# Side-chain edits in a minibinder against an ankyrin repeat protein

The target was an ankyrin repeat domain-containing protein from Oscillospiraceae.

Target sequence: MNRSYDEYNYTLSKRELEELKFLFISDDVDYNDTDSNGLTFLLTAIESADFVEQDGVLKPDKRSVDFIKWLIAQGSDVNFPADKKPLQYAIKCEEEISRRKGKACDMSEILLLLRESGADSTGLDELIDGGFSARVKL

Starting binder sequence: MSERERRQRLQKPILFRIFMEAPKEVGTAEEIIELIERRIEELPPEVKEDVDPEFVERYLRKLRKR

Predicted complex (target, then binder):
Amino acid sequence: MNRSYDEYNYTLSKRELEELKFLFISDDVDYNDTDSNGLTFLLTAIESADFVEQDGVLKPDKRSVDFIKWLIAQGSDVNFPADKKPLQYAIKCEEEISRRKGKACDMSEILLLLRESGADSTGLDELIDGGFSARVKL
Amino acid sequence: MSERERRQRLQKPILFRIFMEAPKEVGTAEEIIELIERRIEELPPEVKEDVDPEFVERYLRKLRKR
């Protein structure tokens, strides 16, 4: 199933995203539950983010970034789970999307959002070319 | 909370992924609903058995209002 990214880039409308938020509130979800694969709602939102292409680089769609911000505001812990922290997970997703699409993926806006929300970046400067702190300057 | 309710709660992130991914593959609300239902049916039996049908129907009902 090899289709262009533009063919797969339909996202939930603003109304549909608001209805999903309403579902979470009305069902009183625990924003830090993990599924059988160890994924939280926050990790899933990061992994399933939509992208727009700008100058040959994939960047997160604003609606996806806003939805991640909303999850954090509801209580999604930016340092949980301890063995699959959201910041490290987002870096992994960035690398996998780049490999899969054959095109640079730049998730810096999501990385910055996580960092501004208190995500622990200890040890990441040694693992990221050019330094993590330089990418997500606070 | 009952054990069944706990198991159903733990399947909600999987359902959320299905909800987020379906619109990327198909374009109309009717198509999205059908794909969501298919993806849930395709889940491993031990996962599918613990899907909360009321959680799914609350979301699908809102999509039908488009």
């Amino acid at each position: 199933m090899n289709r262009s990214y533009d063919e797969y880039n339909y996202t939930l409308s603003k109304r549909e995203l608001e209805e999903l938020k309403f579902l979470f509130i009305s069902d009183d979800v625990d924003y830090n539950d993990t599924d059988s694969n160890g994924l939280t709602f926050l990790l899933t939102a990061i992994e399933s983010a939509d992208f727009v292409e700008q100058d040959g680089v994939l960047k997160p769609d604003k609606r996806s970034v806003d939805f991640i911000k909303w999850l954090i505001a509801q209580g999604s812990d930016v340092n949980f789970p301890a063995d699959k922290k959201p910041l490290q997970y987002a870096i992994k997703c960035e690398e996998e999307i780049s490999r899969r699409k054959g095109k640079a993926c730049d998730m810096s806006e999501i990385l910055l959002l996580l960092r501004e929300s208190g995500a622990d970046s200890t040890g990441l400067d040694e693992l990221i070319d050019g330094g993590f702190s330089a990418r997500v300057k606070l | 909370m009952s054990e069944r309710e706990r198991r159903q709660r733990l399947q909600k992130p999987i359902l959320f992924r299905i909800f987020m991914e379906a619109p990327k593959e198909v374009g109309t609300a009717e198509e999205i609903i059908e794909l969501i239902e298919r993806r849930i049916e395709e889940l491993p039996p031990e996962v599918k058995e613990d899907v909360d049908p009321e959680f799914v129907e609350r979301y699908l009902r809102k999509l039908r209002k488009r």

All structures and binding effects were computed, not measured, and may be mistaken.

## 1. Arginine 17 to alanine

The first trial changed arginine 17 to alanine, and the prediction was reduced binding. In the binder's first helix, Arg17 had rested against target Thr44 and formed a salt bridge with Glu47. The variant could not be placed reliably, but alanine has neither the reach nor the charge for that pairing. The starting design remained the running best.

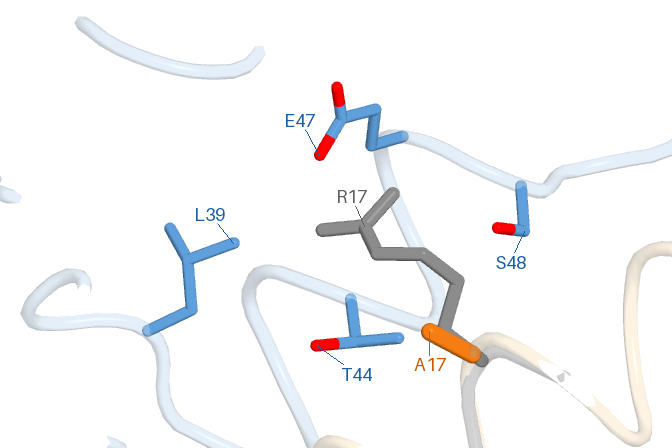
Arginine 17 to alanine, overlaid on the earlier pose, with the old side chain gray, the new one orange, and target residues including Thr44 and Glu47 blue. Here and below, any dashes link polar atoms that lie close in one sampled model; the text goes by what most predictions agree on, which may be fewer bonds.

## 2. Arginine 9 to proline

In the modeled complex, the arginine 9 to proline variant bound less favorably than the running best. Binder Arg9 had formed a salt bridge with target Asp33. Proline removes the charge and can distort a helix; either may have mattered, though the variant's position was uncertain.

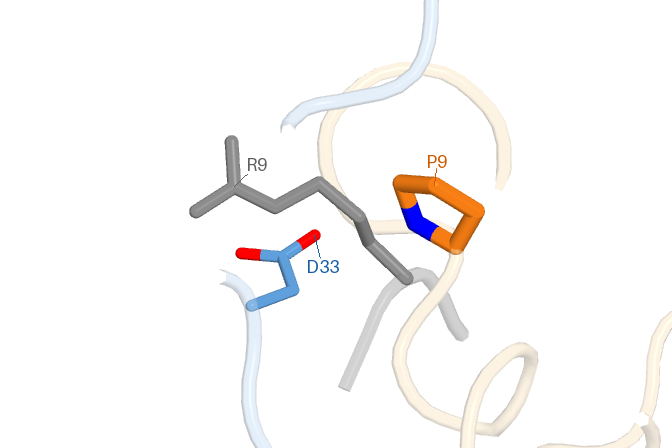
Arginine 9 to proline, beside target Asp33.

## 3. Lysine 62 to isoleucine

The edit modeled here was lysine 62 to isoleucine, and it appeared to enhance binding greatly. In the binder's fourth helix, Lys62 had lain against target Glu19 without forming a salt bridge. Ile62 touched both Glu16 and Glu19, suggesting that a branched hydrocarbon suited the nonpolar stems of these glutamates.

Elsewhere, binder Arg9 gained a salt bridge to target Asp30, while binder Arg58 lost its bridge to target Asp27. The variant became the running best.

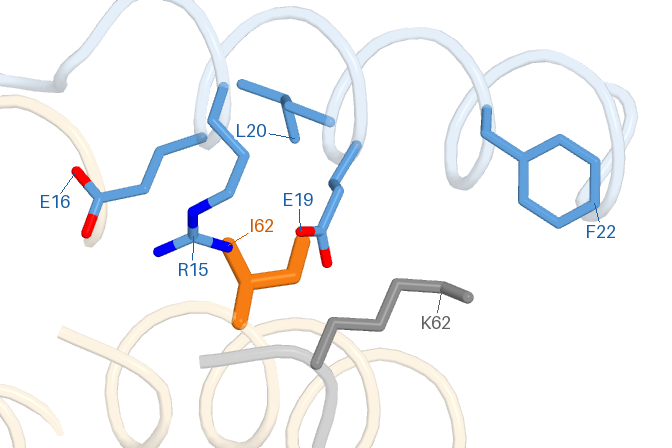
Lysine 62 to isoleucine, near target Glu16, Glu19 and Leu20.

## 4. Arginine 58 to glutamate

Against the target, the arginine 58 to glutamate form was predicted to perform on a par with the running best. Both side chains leaned on target Leu23 from the fourth helix. A hydrogen bond to target Ser26 disappeared, perhaps offset by new ones from binder Glu21 to target Ser48 and from the binder's Ile14 backbone to target Asp35. Arg58 was retained.

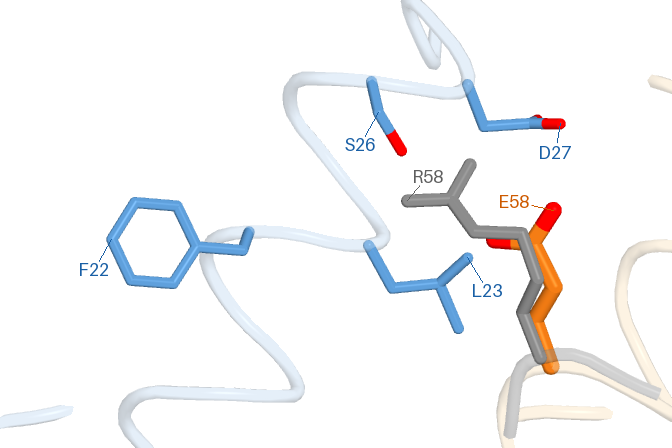
Arginine 58 to glutamate, near target Leu23, Ser26 and Asp27.

## 5. Lysine 24 to asparagine and arginine 58 to leucine

With lysine 24 changed to asparagine and arginine 58 to leucine, the binder was predicted to fall far short of the running best. Lys24, in the first helix, had touched target Tyr5, hydrogen-bonded to the Ser48 backbone and paired with Asp50. Binder Arg58 had engaged target Leu23 and Ser26. No dependable arrangement emerged. Since position 58 had tolerated glutamate, the loss of lysine seemed the likelier cause, although neither edit was tested alone.

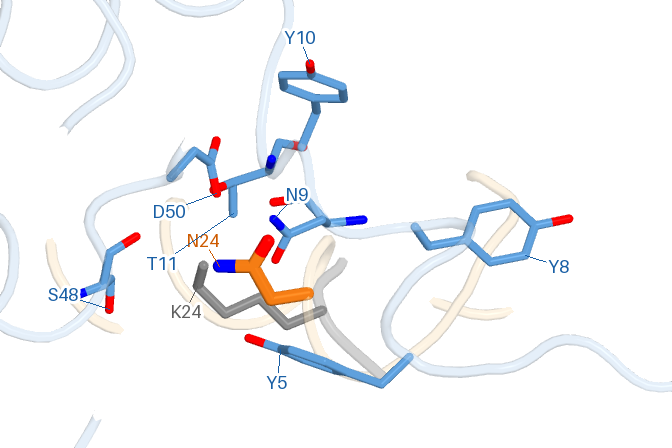
Lysine 24 to asparagine, overlaid on the earlier pose near target Tyr5, Ser48 and Asp50.

## 6. Proline 13 to tyrosine

For proline 13 to tyrosine, the computed change in binding was a large decrease. Pro13, in the binder's first helix, had nestled against target Phe41 and the loop from Asp33 to Asp35. The variant's placement was unresolved; plausibly, a site fitting proline's compact ring had no room for tyrosine.

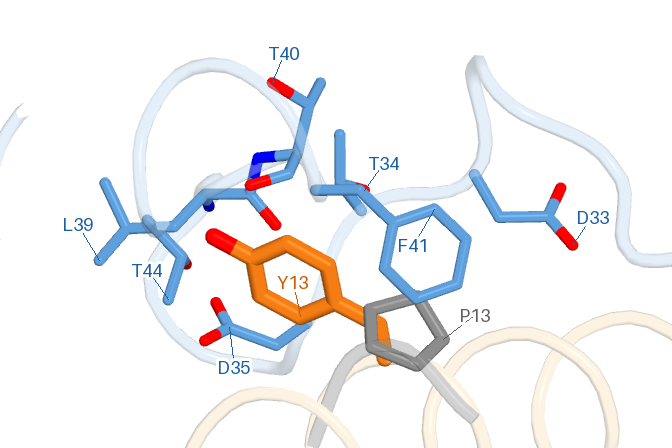
Proline 13 to tyrosine, overlaid on the earlier pose near target Asp33, Thr34, Asp35 and Phe41.

## 7. Lysine 24 to leucine

This trial examined lysine 24 to leucine, and the prediction was sharply reduced binding. The model gave no trustworthy complex. Leucine, like asparagine before it, lacks the positive charge that had paired with target Asp50, and its side chain cannot donate a hydrogen bond to the Ser48 backbone. Both trials pointed to a need for a long, cationic residue here.

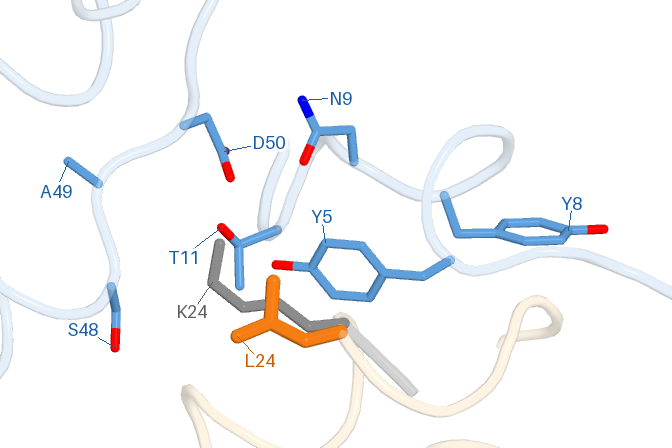
Lysine 24 to leucine, overlaid on the earlier pose near target Tyr5, Ser48 and Asp50.

## 8. Tyrosine 59 to leucine

In the modeled complex, the tyrosine 59 to leucine variant bound more favorably than the running best. From the fourth helix, Tyr59 had contacted target Leu12 and Leu20, whereas Leu59 met Leu23. Binder Phe19 took up the contacts with target Leu12 and Leu20, and binder Ile62 also reached Leu20. The smaller side chain may have let its neighbors settle onto this hydrophobic patch. The edit was carried forward.

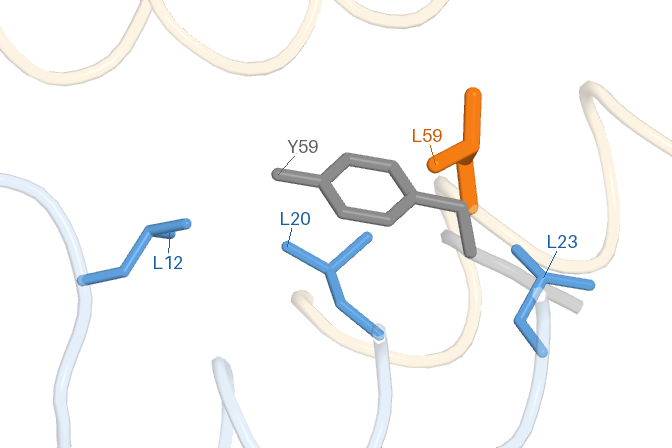
Tyrosine 59 to leucine, beside target Leu12, Leu20 and Leu23.

## 9. Leucine 10 to arginine

Modeled next was leucine 10 to arginine, which appeared to leave binding essentially unaffected. Leu10, in the first helix, had rested on target Asp33. Arg10 only grazed Asp33 and Thr34, forming no salt bridge despite its complementary charge. The running best stayed as it was.

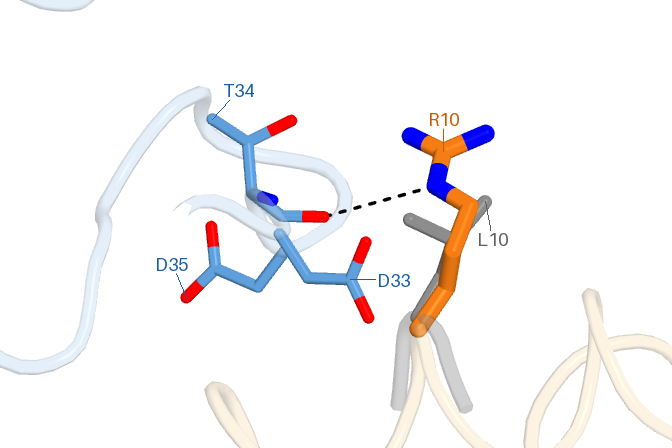
Leucine 10 to arginine, near target Asp33, Thr34 and Asp35.

## 10. Arginine 58 to tryptophan and leucine 59 to phenylalanine

The form combining arginine 58 to tryptophan with leucine 59 to phenylalanine performed far worse in prediction than the running best. Both replaced residues had contacted target Leu23, and the variant found no convincing position. Adjacent aromatic rings may have crowded that surface, but their separate effects were unknown.

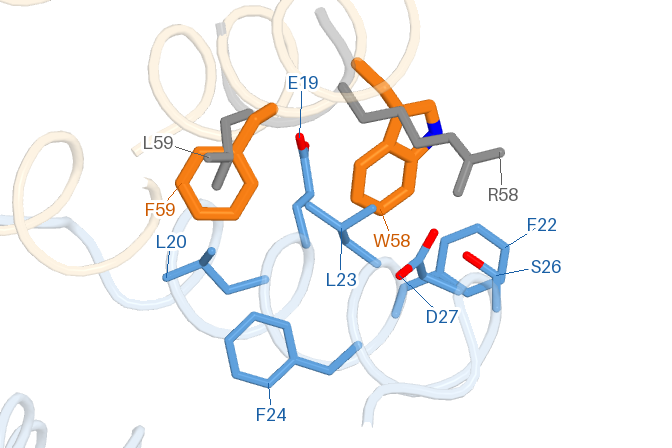
Arginine 58 to tryptophan and leucine 59 to phenylalanine, overlaid on the earlier pose near target Leu20, Leu23 and Asp27.

## 11. Phenylalanine 16 to tyrosine and phenylalanine 55 to isoleucine

With phenylalanine 16 changed to tyrosine and phenylalanine 55 to isoleucine, the binder was predicted to underperform the running best by a wide margin. Phe16, in the first helix, had occupied a pocket lined by target Leu20, Phe24, Phe41, Thr44 and Phe67. Phe55, in the fourth, had covered target Leu23 and Asp27. Burying a hydroxyl or losing that aromatic cover could each have been costly; the paired edits and an uncertain structure left the cause open.

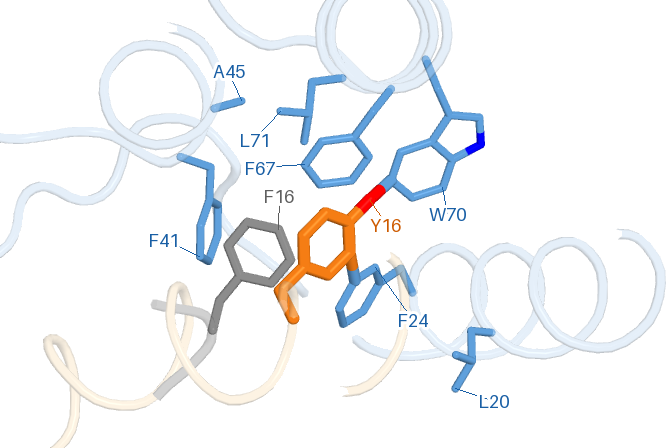
Phenylalanine 16 to tyrosine, among target Leu20, Phe24, Phe41 and Phe67.

## 12. Proline 13 to isoleucine

For proline 13 to isoleucine, the computed effect was a steep drop in binding. Ile13 touched the same target residues as proline, Asp33 to Asp35 and Phe41, so these contacts did not explain the result. However, the binder shifted, and its Met20 lost contact with target Thr44. Together with the tyrosine result, this suggested that proline's compact shape helped seat the helix.

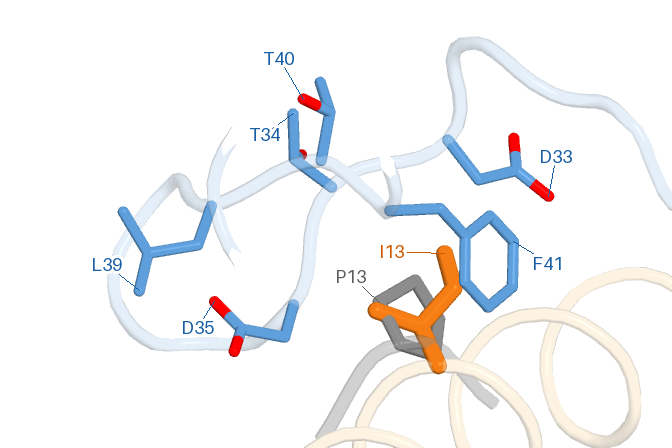
Proline 13 to isoleucine, near target Asp33, Thr34, Asp35 and Phe41.

## 13. Arginine 66 to asparagine

This trial examined arginine 66 to asparagine, and the prediction was little or no change in binding. The binder's terminal arginine had formed a salt bridge with target Glu16 and a hydrogen bond to the Thr11 backbone. Asparagine made no lasting contact. Such bonds at a flexible chain end may contribute little, given competition from water. Arg66 was kept.

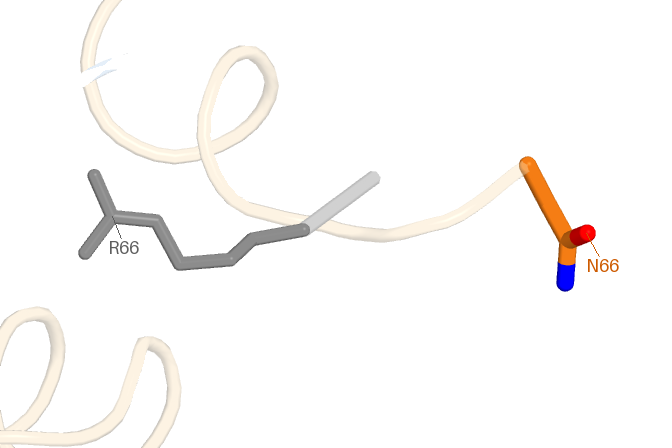
Arginine 66 to asparagine, with the old binder overlaid on the new pose and no target residue near enough to draw.

## 14. Leucine 10 to arginine and phenylalanine 16 to leucine

In the modeled complex, the variant combining leucine 10 to arginine with phenylalanine 16 to leucine bound more favorably than the running best. Leu16 occupied the same hydrophobic pocket, though it no longer reached target Phe67. Arg10 now formed a salt bridge with target Asp33 and a hydrogen bond to the Thr34 backbone, while binder Gln11 gained hydrogen bonds to target Ser36.

Because Arg10 alone had been neutral, the gain apparently required Leu16, whose smaller size may have let the helix engage the loop more closely. Whether Leu16 would have sufficed alone was untested. Both edits were carried forward.

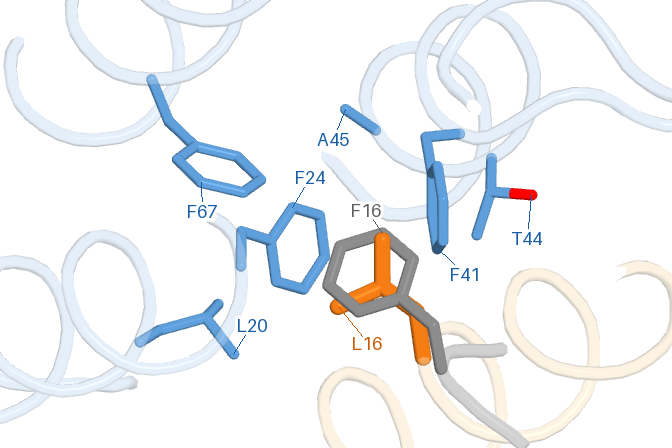
Phenylalanine 16 to leucine, among target Leu20, Phe24, Phe41, Thr44 and Phe67.

## 15. Glycine 27 to proline

The edit modeled here was glycine 27 to proline, and it appeared to impair binding severely. Gly27 lay in a binder loop with no persistent target contact, and the variant could not be positioned with confidence, so contacts offered no explanation. Proline may have excluded a backbone conformation that the loop needed.

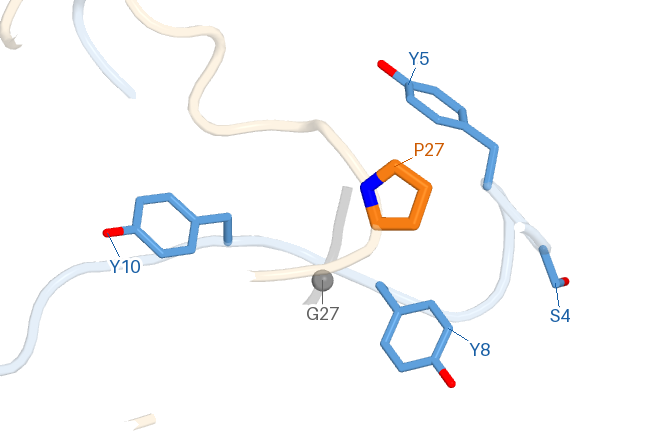
Glycine 27 to proline, with target Ser4, Tyr5, Tyr8 and Tyr10.

## 16. Phenylalanine 19 to methionine and proline 23 to glutamate

The form combining phenylalanine 19 to methionine with proline 23 to glutamate was predicted to perform far worse than the running best. In the first helix, Phe19 had covered target Leu12 and Leu20, and binder Pro23 had touched target Thr11. No reliable complex resulted. Losing the aromatic surface or adding negative charge near an acidic target might have been responsible, but neither edit was isolated.

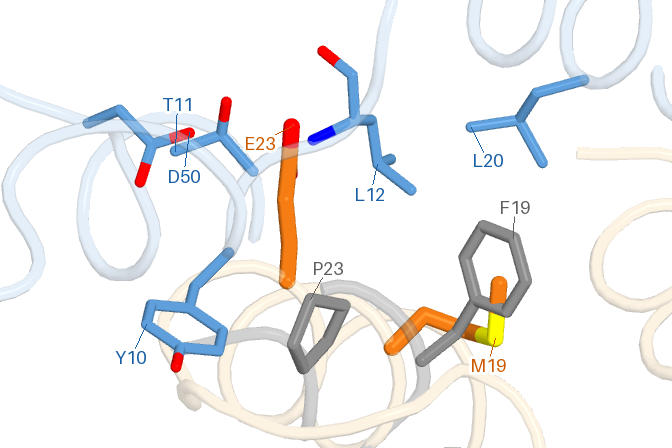
Phenylalanine 19 to methionine and proline 23 to glutamate, overlaid on the earlier pose near target Thr11, Leu12, Leu20 and Asp50.

## The overall best and what the predictions favored

The overall best came from trial 14. It differed from the start by Arg10, Leu16, Leu59 and Ile62, and was predicted to bind far better.

Final binder sequence: MSERERRQRRQKPILLRIFMEAPKEVGTAEEIIELIERRIEELPPEVKEDVDPEFVERLLRILRKR

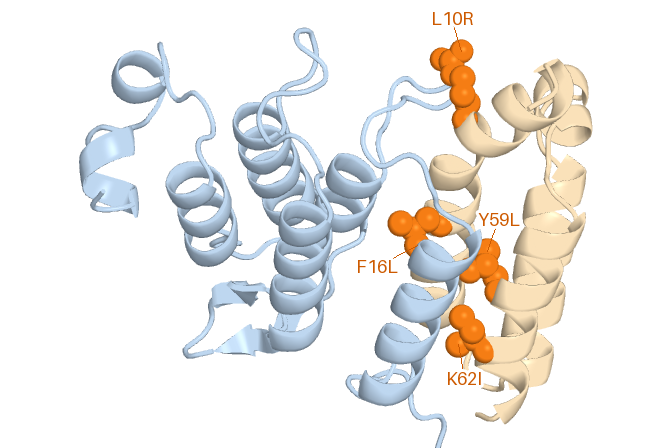
The final complex, with the target pale blue, the binder pale orange, and side chains differing from the start as orange spheres.

The predictions favored a hydrophobic center built from the binder's first and fourth helices. Medium-sized aliphatic residues suited it: leucine at 16 in the pocket around target Phe24 and Phe41, leucine at 59 against target Leu23, and isoleucine at 62 against target Glu16, Glu19 and Leu20. Binder Phe19 and Phe55 completed this surface, though neither was edited alone.

Around that center, the predictions favored positive side chains reaching the target's carboxylates: Lys24 to Asp50, Arg17 to Glu47 and, alongside Leu16, Arg10 to Asp33. They also favored keeping binder Arg9, the compact Pro13 and the flexible Gly27, while tolerating glutamate at 58 and asparagine at 66. They disfavored removing the charge at 17 or 24, enlarging residue 13, introducing proline at 9 or 27, and placing aromatic rings at both 58 and 59.